# Changing a nanobody against the regulatory protein SoxS

The surface of SoxS covered by this nanobody comprised one face of a helix, a short strand and the neighboring loops, a mix of aromatic, aliphatic and charged side chains.

Target, SoxS from Alphaproteobacteria: MMSRFTATLFLLLAFAGSAKAAELIMYEQAGCAWCKRFNAEIAPAWPKTEQGKRAPLRRVDIHEPVPEDLANIAIERFTPTFVLVEEGKEIARLRGYPGDEFFWHLIDDMLAKLDQ

Starting nanobody: QLQLVESGGGLVQAGGSMRLSCAASGFISNAIVGWHRQAPGKQRELVAKITGGSTYYDDSVKGRFTISRDNTKNTVYLQMNSLKVEDTAVYYCAAFSQDPRDPGVYWGQGTQVTVSS

Here is the predicted structure of the unmutated complex.
Amino acid sequence: MMSRFTATLFLLLAFAGSAKAAELIMYEQAGCAWCKRFNAEIAPAWPKTEQGKRAPLRRVDIHEPVPEDLANIAIERFTPTFVLVEEGKEIARLRGYPGDEFFWHLIDDMLAKLDQ
Amino acid sequence: QLQLVESGGGLVQAGGSMRLSCAASGFISNAIVGWHRQAPGKQRELVAKITGGSTYYDDSVKGRFTISRDNTKNTVYLQMNSLKVEDTAVYYCAAFSQDPRDPGVYWGQGTQVTVSS
Repeated sequence: MMSRFTATLFLLLAFAGSAKAAELIMYEQAGCAWCKRFNAEIAPAWPKTEQGKRAPLRRVDIHEPVPEDLANIAIERFTPTFVLVEEGKEIARLRGYPGDEFFWHLIDDMLAKLDQ
Repeated sequence: QLQLVESGGGLVQAGGSMRLSCAASGFISNAIVGWHRQAPGKQRELVAKITGGSTYYDDSVKGRFTISRDNTKNTVYLQMNSLKVEDTAVYYCAAFSQDPRDPGVYWGQGTQVTVSS
């Protein structure tokens, strides 16, 4: 009796924990004023939020060679640009940083696409 | 640069309706457009947003407010029905351009909405 209930519980926990992580790619560069605002207003909290745990922030300097695992992502020269990537595929893109209040609403729209 | 001009604000009785307009000086078909409001002593908040074929509404206005876009007029509307005294605020239109040649956030100057009991 006890082993059957334990096995059912483990199956539920295993299913809940099997979701694949995404990444939020931030294309950035030195001297980018809106990158500085994002770094001050969002970045410190990002890894502590549910959004940040779901899609950890990954920074890519646009003046460095494109990482091989991002070779299929459309090139971006405008900074900051945020690209949500799952399994090497672009899910959504946001060009620019609109300030903290607006950013949270837009990033939630992007993250919701992971559930589709 | 993209310029936004809000209009349609004013005084209205509780339970009434009002339509705000946000006229853009250029194309906004690719922009993410939001209506924000700031009540006295409160922080500015997003009320409604339109992104391509998707809309968002804050829970406080859901079912009462409708955002829409007319690309032929470069204009976004906020239809506000069943207005309440707590809807009193300055309403701002914001457009967030995703055009790689002219990206950025553009704000209107705001229009006052006053709902009297």

On the target, the helix presented Glu101, Phe102, His105, Leu106 and Asp109, the strand ran from Arg93 to Arg95, and the loops supplied Phe78, Gly96, Tyr97 and Pro98. Numbering is sequential along each chain and follows no antibody scheme. All structures and outcomes were computed, and none was measured. A script chose the changes, applying each step to the best binder so far, called the working design.

## Step 1: I32V

The binder's Ile32, in CDR1, was shortened to valine. Its contacts were unknown, since the starting design could not be placed reliably on SoxS. The calculation disfavored the change, and it was dropped. The variant's placement was also uncertain, so no contact explained the result.

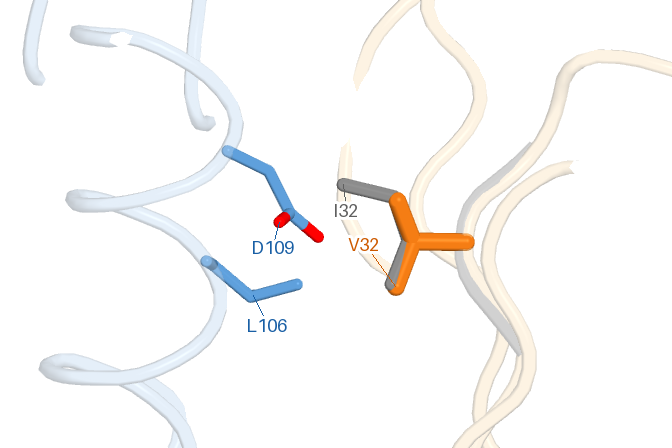
I32V near target Leu106 and Asp109, with the old binder laid onto the new pose, the old side chain gray, the new one orange and target residues blue. In every panel, a dashed line is a polar contact in that particular model; only those that persist from model to model count as bonds in the text.

## Step 2: V105T

In CDR3, the binder's Val105, likewise without known contacts, became threonine. By the model, this variant was more likely to bind, and it became the working design. In the now well-defined complex, Thr105 hydrogen-bonded to the backbone of target Pro98 and rested against target Phe102. Threonine has valine's shape with a hydroxyl replacing one methyl, so it probably added a polar anchor without needing more room.

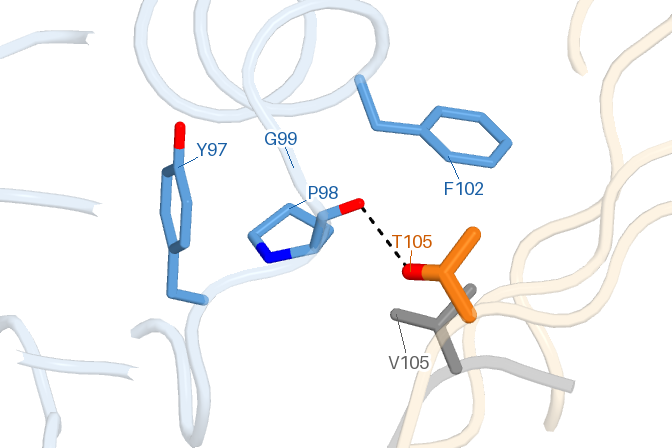
V105T with target Tyr97, Pro98, Gly99 and Phe102.

## Step 3: Y56P and T105A

Proline replaced the binder's Tyr56, a CDR2 residue lying against target His105, and alanine replaced Thr105, the partner of target Pro98 and Phe102. The pair was predicted to be very damaging and was discarded. No reliable complex remained. Losing either the aromatic ring or the threonine hydroxyl could have been responsible, as could proline's constraint on the backbone.

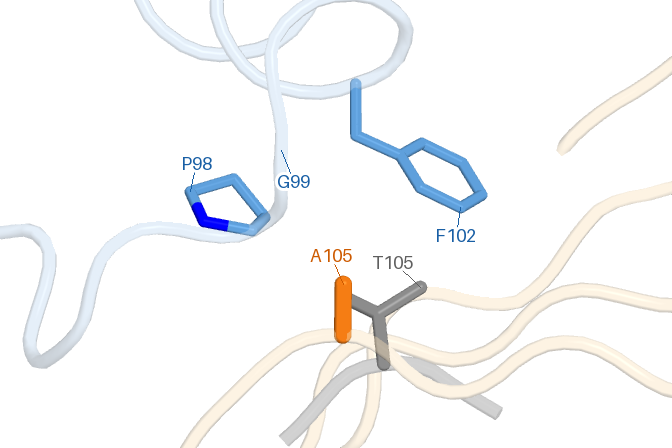
T105A beside target Pro98, Gly99 and Phe102.

## Step 4: Q98F and P100Y

Two CDR3 residues became aromatic. The binder's Gln98 had lain against target Arg95 and hydrogen-bonded with it, including to its backbone, while Pro100 had only grazed it. The calculation strongly disfavored the variant, which was not kept. Its position on SoxS was unresolved. The rings may have crowded the strand or cost hydrogen bonding.

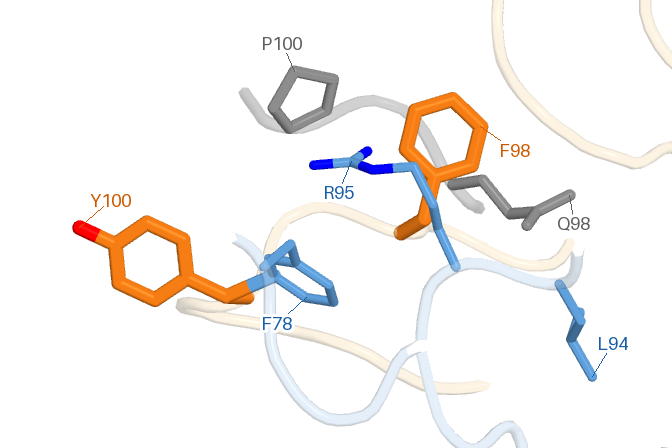
Q98F and P100Y near target Phe78, Leu94 and Arg95.

## Step 5: Y56E and A94D

Acidic residues replaced the binder's Tyr56, against target His105, and Ala94, at the base of CDR3 against target Phe102. Binding became far less likely by the model, so the working design stood. No new contacts could be assigned. A charge pressed against a phenyl ring was a plausible cause, though the tyrosine was lost too.

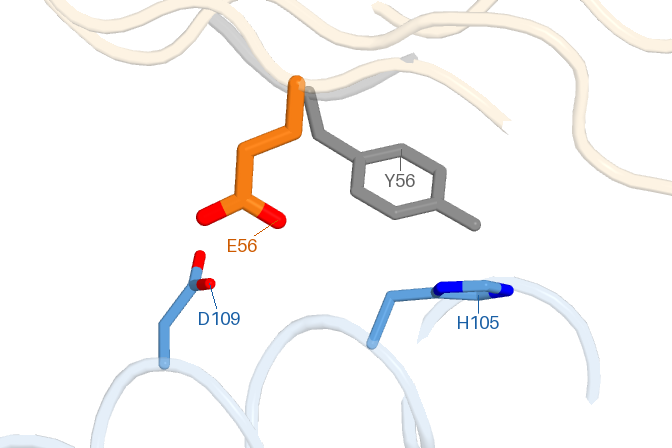
Y56E near target His105 and Asp109, with the variant laid onto the earlier design's pose.

## Step 6: A94E

The binder's Ala94, which touched target Phe102, was changed alone to glutamate. This was predicted to be severely damaging, and alanine stayed. The model found no dependable arrangement of the two proteins. The space beside Phe102 apparently suited a methyl group, but whether size or charge mattered more was unclear.

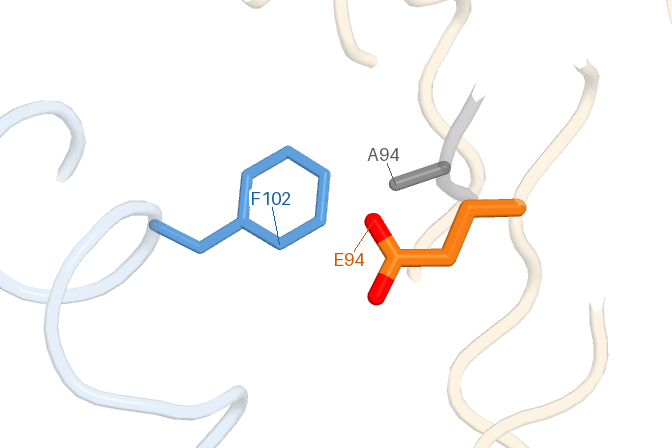
A94E next to target Phe102.

## Step 7: R101I

Isoleucine replaced the binder's Arg101, a CDR3 residue with no consistent target contact. The change was predicted to be tolerated, with no clear gain, and was not carried forward. Ile101 found no lasting partner either, which probably explained why removing a charge mattered so little.

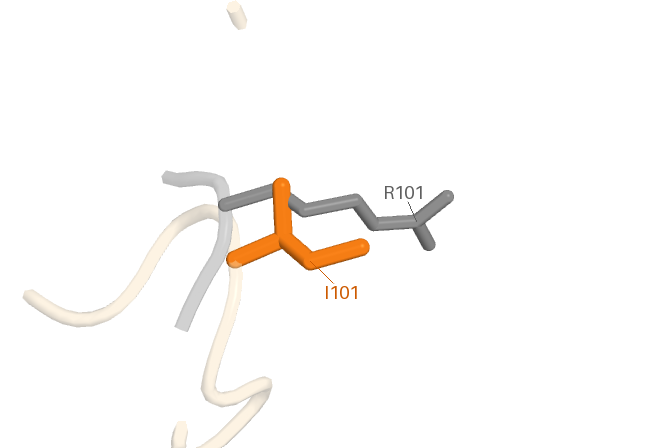
R101I, with no target residue near enough to draw.

## Step 8: Y56T and A94D

The binder's Tyr56 became threonine and its Ala94 aspartate; they had touched target His105 and Phe102, respectively. The combination was heavily disfavored by the calculation and set aside. It gave no trustworthy complex. Given step 6, the acid at position 94 may have been enough, leaving threonine's own effect unknown.

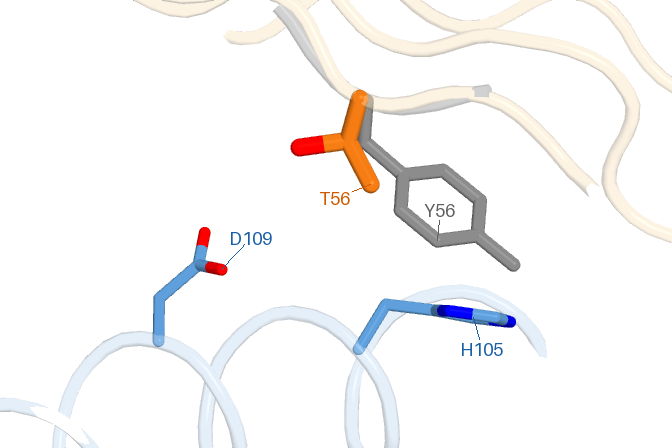
Y56T near target His105 and Asp109, with the variant overlaid on the earlier design's pose.

## Step 9: Y56W and P103I

Tryptophan replaced the binder's Tyr56, against target His105, and isoleucine replaced Pro103 in CDR3, against target Phe78. The model judged this variant far more likely to bind, and both changes entered the working design. Trp56 still met target His105, while Ile103 reached target Arg95 as well as Phe78. A broader ring and a longer nonpolar side chain may each have buried more surface, but their contributions were not separated.

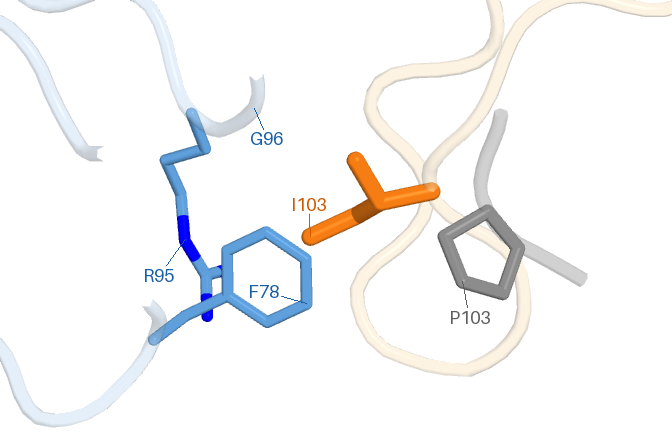
P103I with target Phe78, Arg95 and Gly96.

## Step 10: T105E

Glutamate replaced the binder's Thr105, which had bonded to the backbone of target Pro98 and touched target Phe102. The predicted damage was large, and threonine was retained. The binder no longer had a clear placement. Glutamate is longer, charged and normally unable to donate a side-chain hydrogen bond, so it probably could not fill threonine's role.

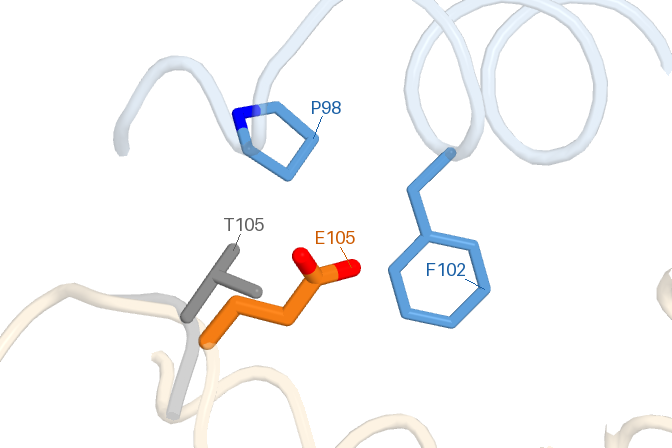
T105E beside target Pro98 and Phe102.

## Step 11: W56Q, F96W and I103T

The binder's Trp56, on target His105, and Ile103, on target Phe78 and Arg95, became smaller and polar. Its Phe96, a CDR3 residue nestled among target Leu94, Gly96, Pro98, Phe102 and Leu106, grew to tryptophan. Strongly disfavored by the calculation, the set was dropped. The interface was undefined; lost packing and an overfilled hollow were both possible reasons.

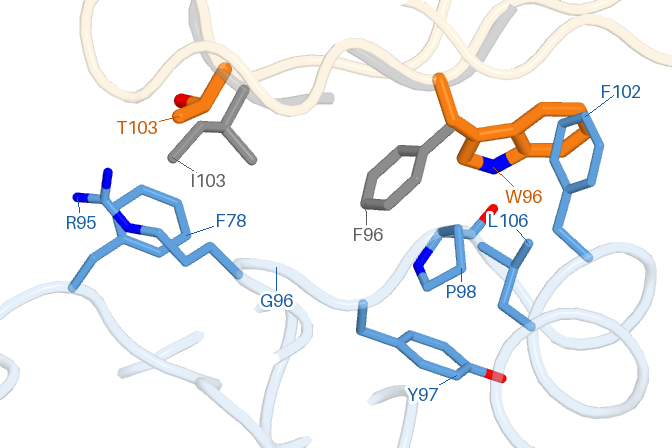
F96W and I103T near target Phe78, Arg95, Pro98, Phe102 and Leu106, with the variant laid onto the earlier design's pose.

## Step 12: W56D and F96W

Aspartate replaced the binder's Trp56, against target His105, and tryptophan replaced Phe96, between the target's strand and helix. By the model, the result was much less likely to bind, and it was rejected. No reliable complex formed even with binder Ile103 intact. Tryptophan may have been too bulky, or aspartate unsuited to a site near target Asp109.

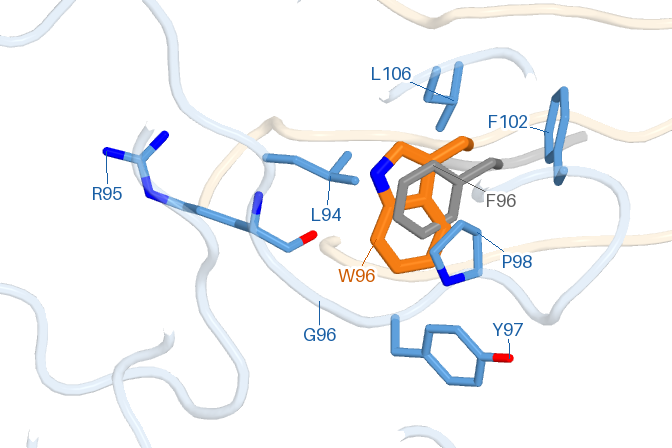
F96W among target Leu94 through Pro98, Phe102 and Leu106.

## Step 13: Q98L

The binder's Gln98, which lay along target Arg95 and hydrogen-bonded to its backbone, became leucine. This single change was predicted to be highly damaging and was not adopted. New contacts could not be established. Leucine is similar in size but lacks the amide, suggesting that the strand's edge needed a polar partner, a reading that also fitted step 4.

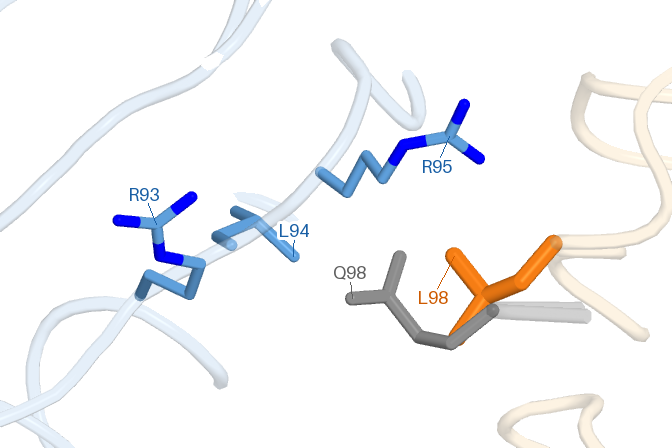
Q98L alongside target Arg93, Leu94 and Arg95.

## Step 14: A94L, Q98Y and I103V

In CDR3, leucine replaced Ala94 (against target Phe102), tyrosine replaced Gln98 (bonded to target Arg95), and valine replaced Ile103 (against target Phe78 and Arg95). The calculation sharply disfavored the trio, leaving the working design unchanged. The binding geometry was uncertain. Added bulk at position 94 and loss of the amide both echoed earlier steps, though neither was isolated here.

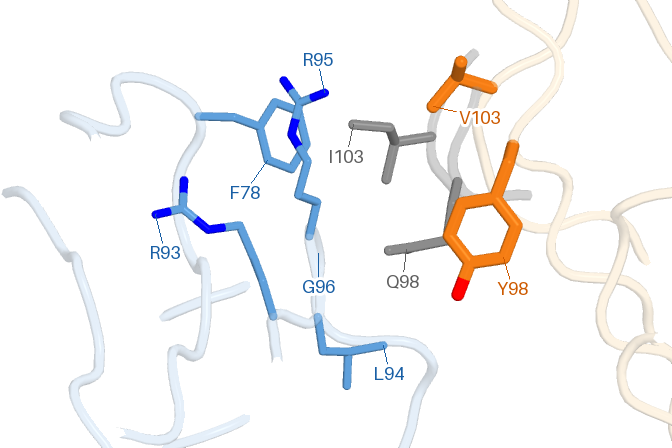
Q98Y and I103V near target Phe78 and Arg93 through Gly96, with the variant overlaid on the earlier design's pose.

## Step 15: S29G, I32V and D102N

The binder's Ser29 in CDR1 and Asp102 in CDR3, neither in regular contact with SoxS, became glycine and asparagine. Its Ile32, against target Phe102 and Leu106, became valine. Together the changes were predicted to be advantageous, and all were kept. Val32 held the same partners, and the binder's framework His36 newly touched target Phe102, perhaps through a small shift in seating. I32V alone had been disfavored in the starting design, so either its effect depended on context or its companions outweighed it.

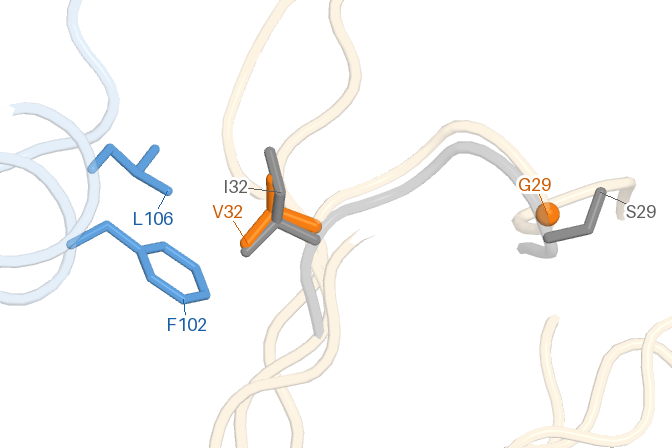
I32V and S29G, with target Phe102 and Leu106.

## Step 16: A31M

Methionine replaced the binder's Ala31, a CDR1 residue without a persistent target contact. The calculation favored the change, and it joined the working design. Met31 made no stable contact either, so the interface did not explain the gain.

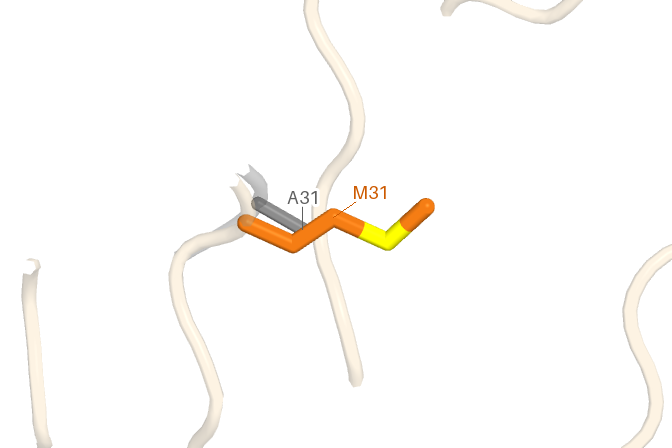
A31M, with no target residue within drawing range.

## Step 17: G34V

The binder's Gly34 in CDR1, which just brushed target Phe102, became valine. The model rated binding far less likely, and glycine was kept. The variant could not be positioned with confidence. A branched side chain probably took up room that the target's ring needed.

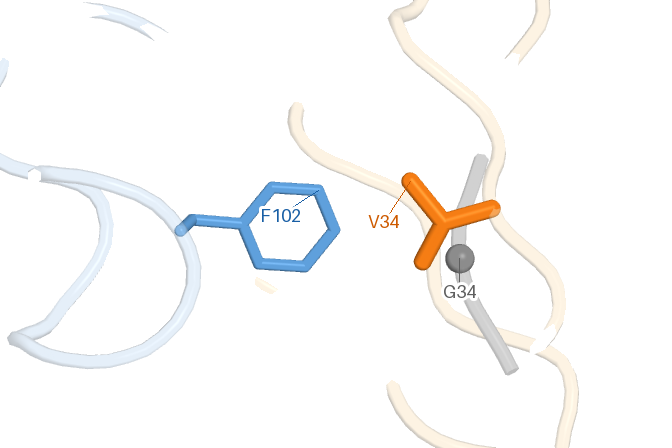
G34V next to target Phe102.

## The design with S29G, A31M, I32V, Y56W, D102N, P103I and V105T

The best design came from step 16. It had a confidently modelled interface and was, by the model, far more likely to bind than the starting nanobody.

Final nanobody: QLQLVESGGGLVQAGGSMRLSCAASGFIGNMVVGWHRQAPGKQRELVAKITGGSTWYDDSVKGRFTISRDNTKNTVYLQMNSLKVEDTAVYYCAAFSQDPRNIGTYWGQGTQVTVSS

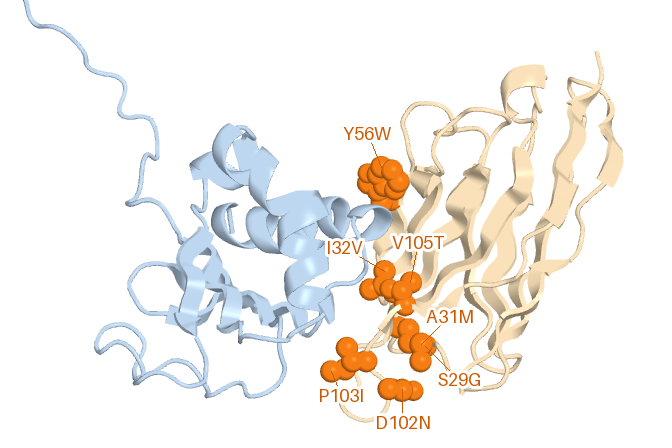
The whole final complex, with the target pale blue, the binder pale orange and side chains that differ from the start as orange spheres.

## What SoxS wants from a binder

The predictions favored a close enclosure of target Phe102. The binder's Val32, His36, Leu46, Lys49, Ala94, Phe96 and Thr105 all touched that ring, with Phe96 also reaching across to the strand. Small residues suited binder positions 34 and 94, and both variants with tryptophan at 96 were strongly disfavored, though each carried other changes.

Around this core, the model favored neutral polar side chains bonding to the target's backbone: binder Thr105 to Pro98, and binder Gln98 to Arg95. It also favored, as a pair, a large aromatic at binder position 56 against target His105 and a branched nonpolar residue at 103 against target Phe78 and Arg95. Modelled salt bridges joined binder Arg44 to target Glu101 and binder Lys49 to target Asp109, and binder His36 and Trp107 also met Glu101, but none of these was varied.

By these predictions, a design should avoid bulk or negative charge beside target Phe102 and preserve both backbone anchors. The most room for variation appeared at binder positions 29, 31, 101 and 102, which lacked lasting contact with the target.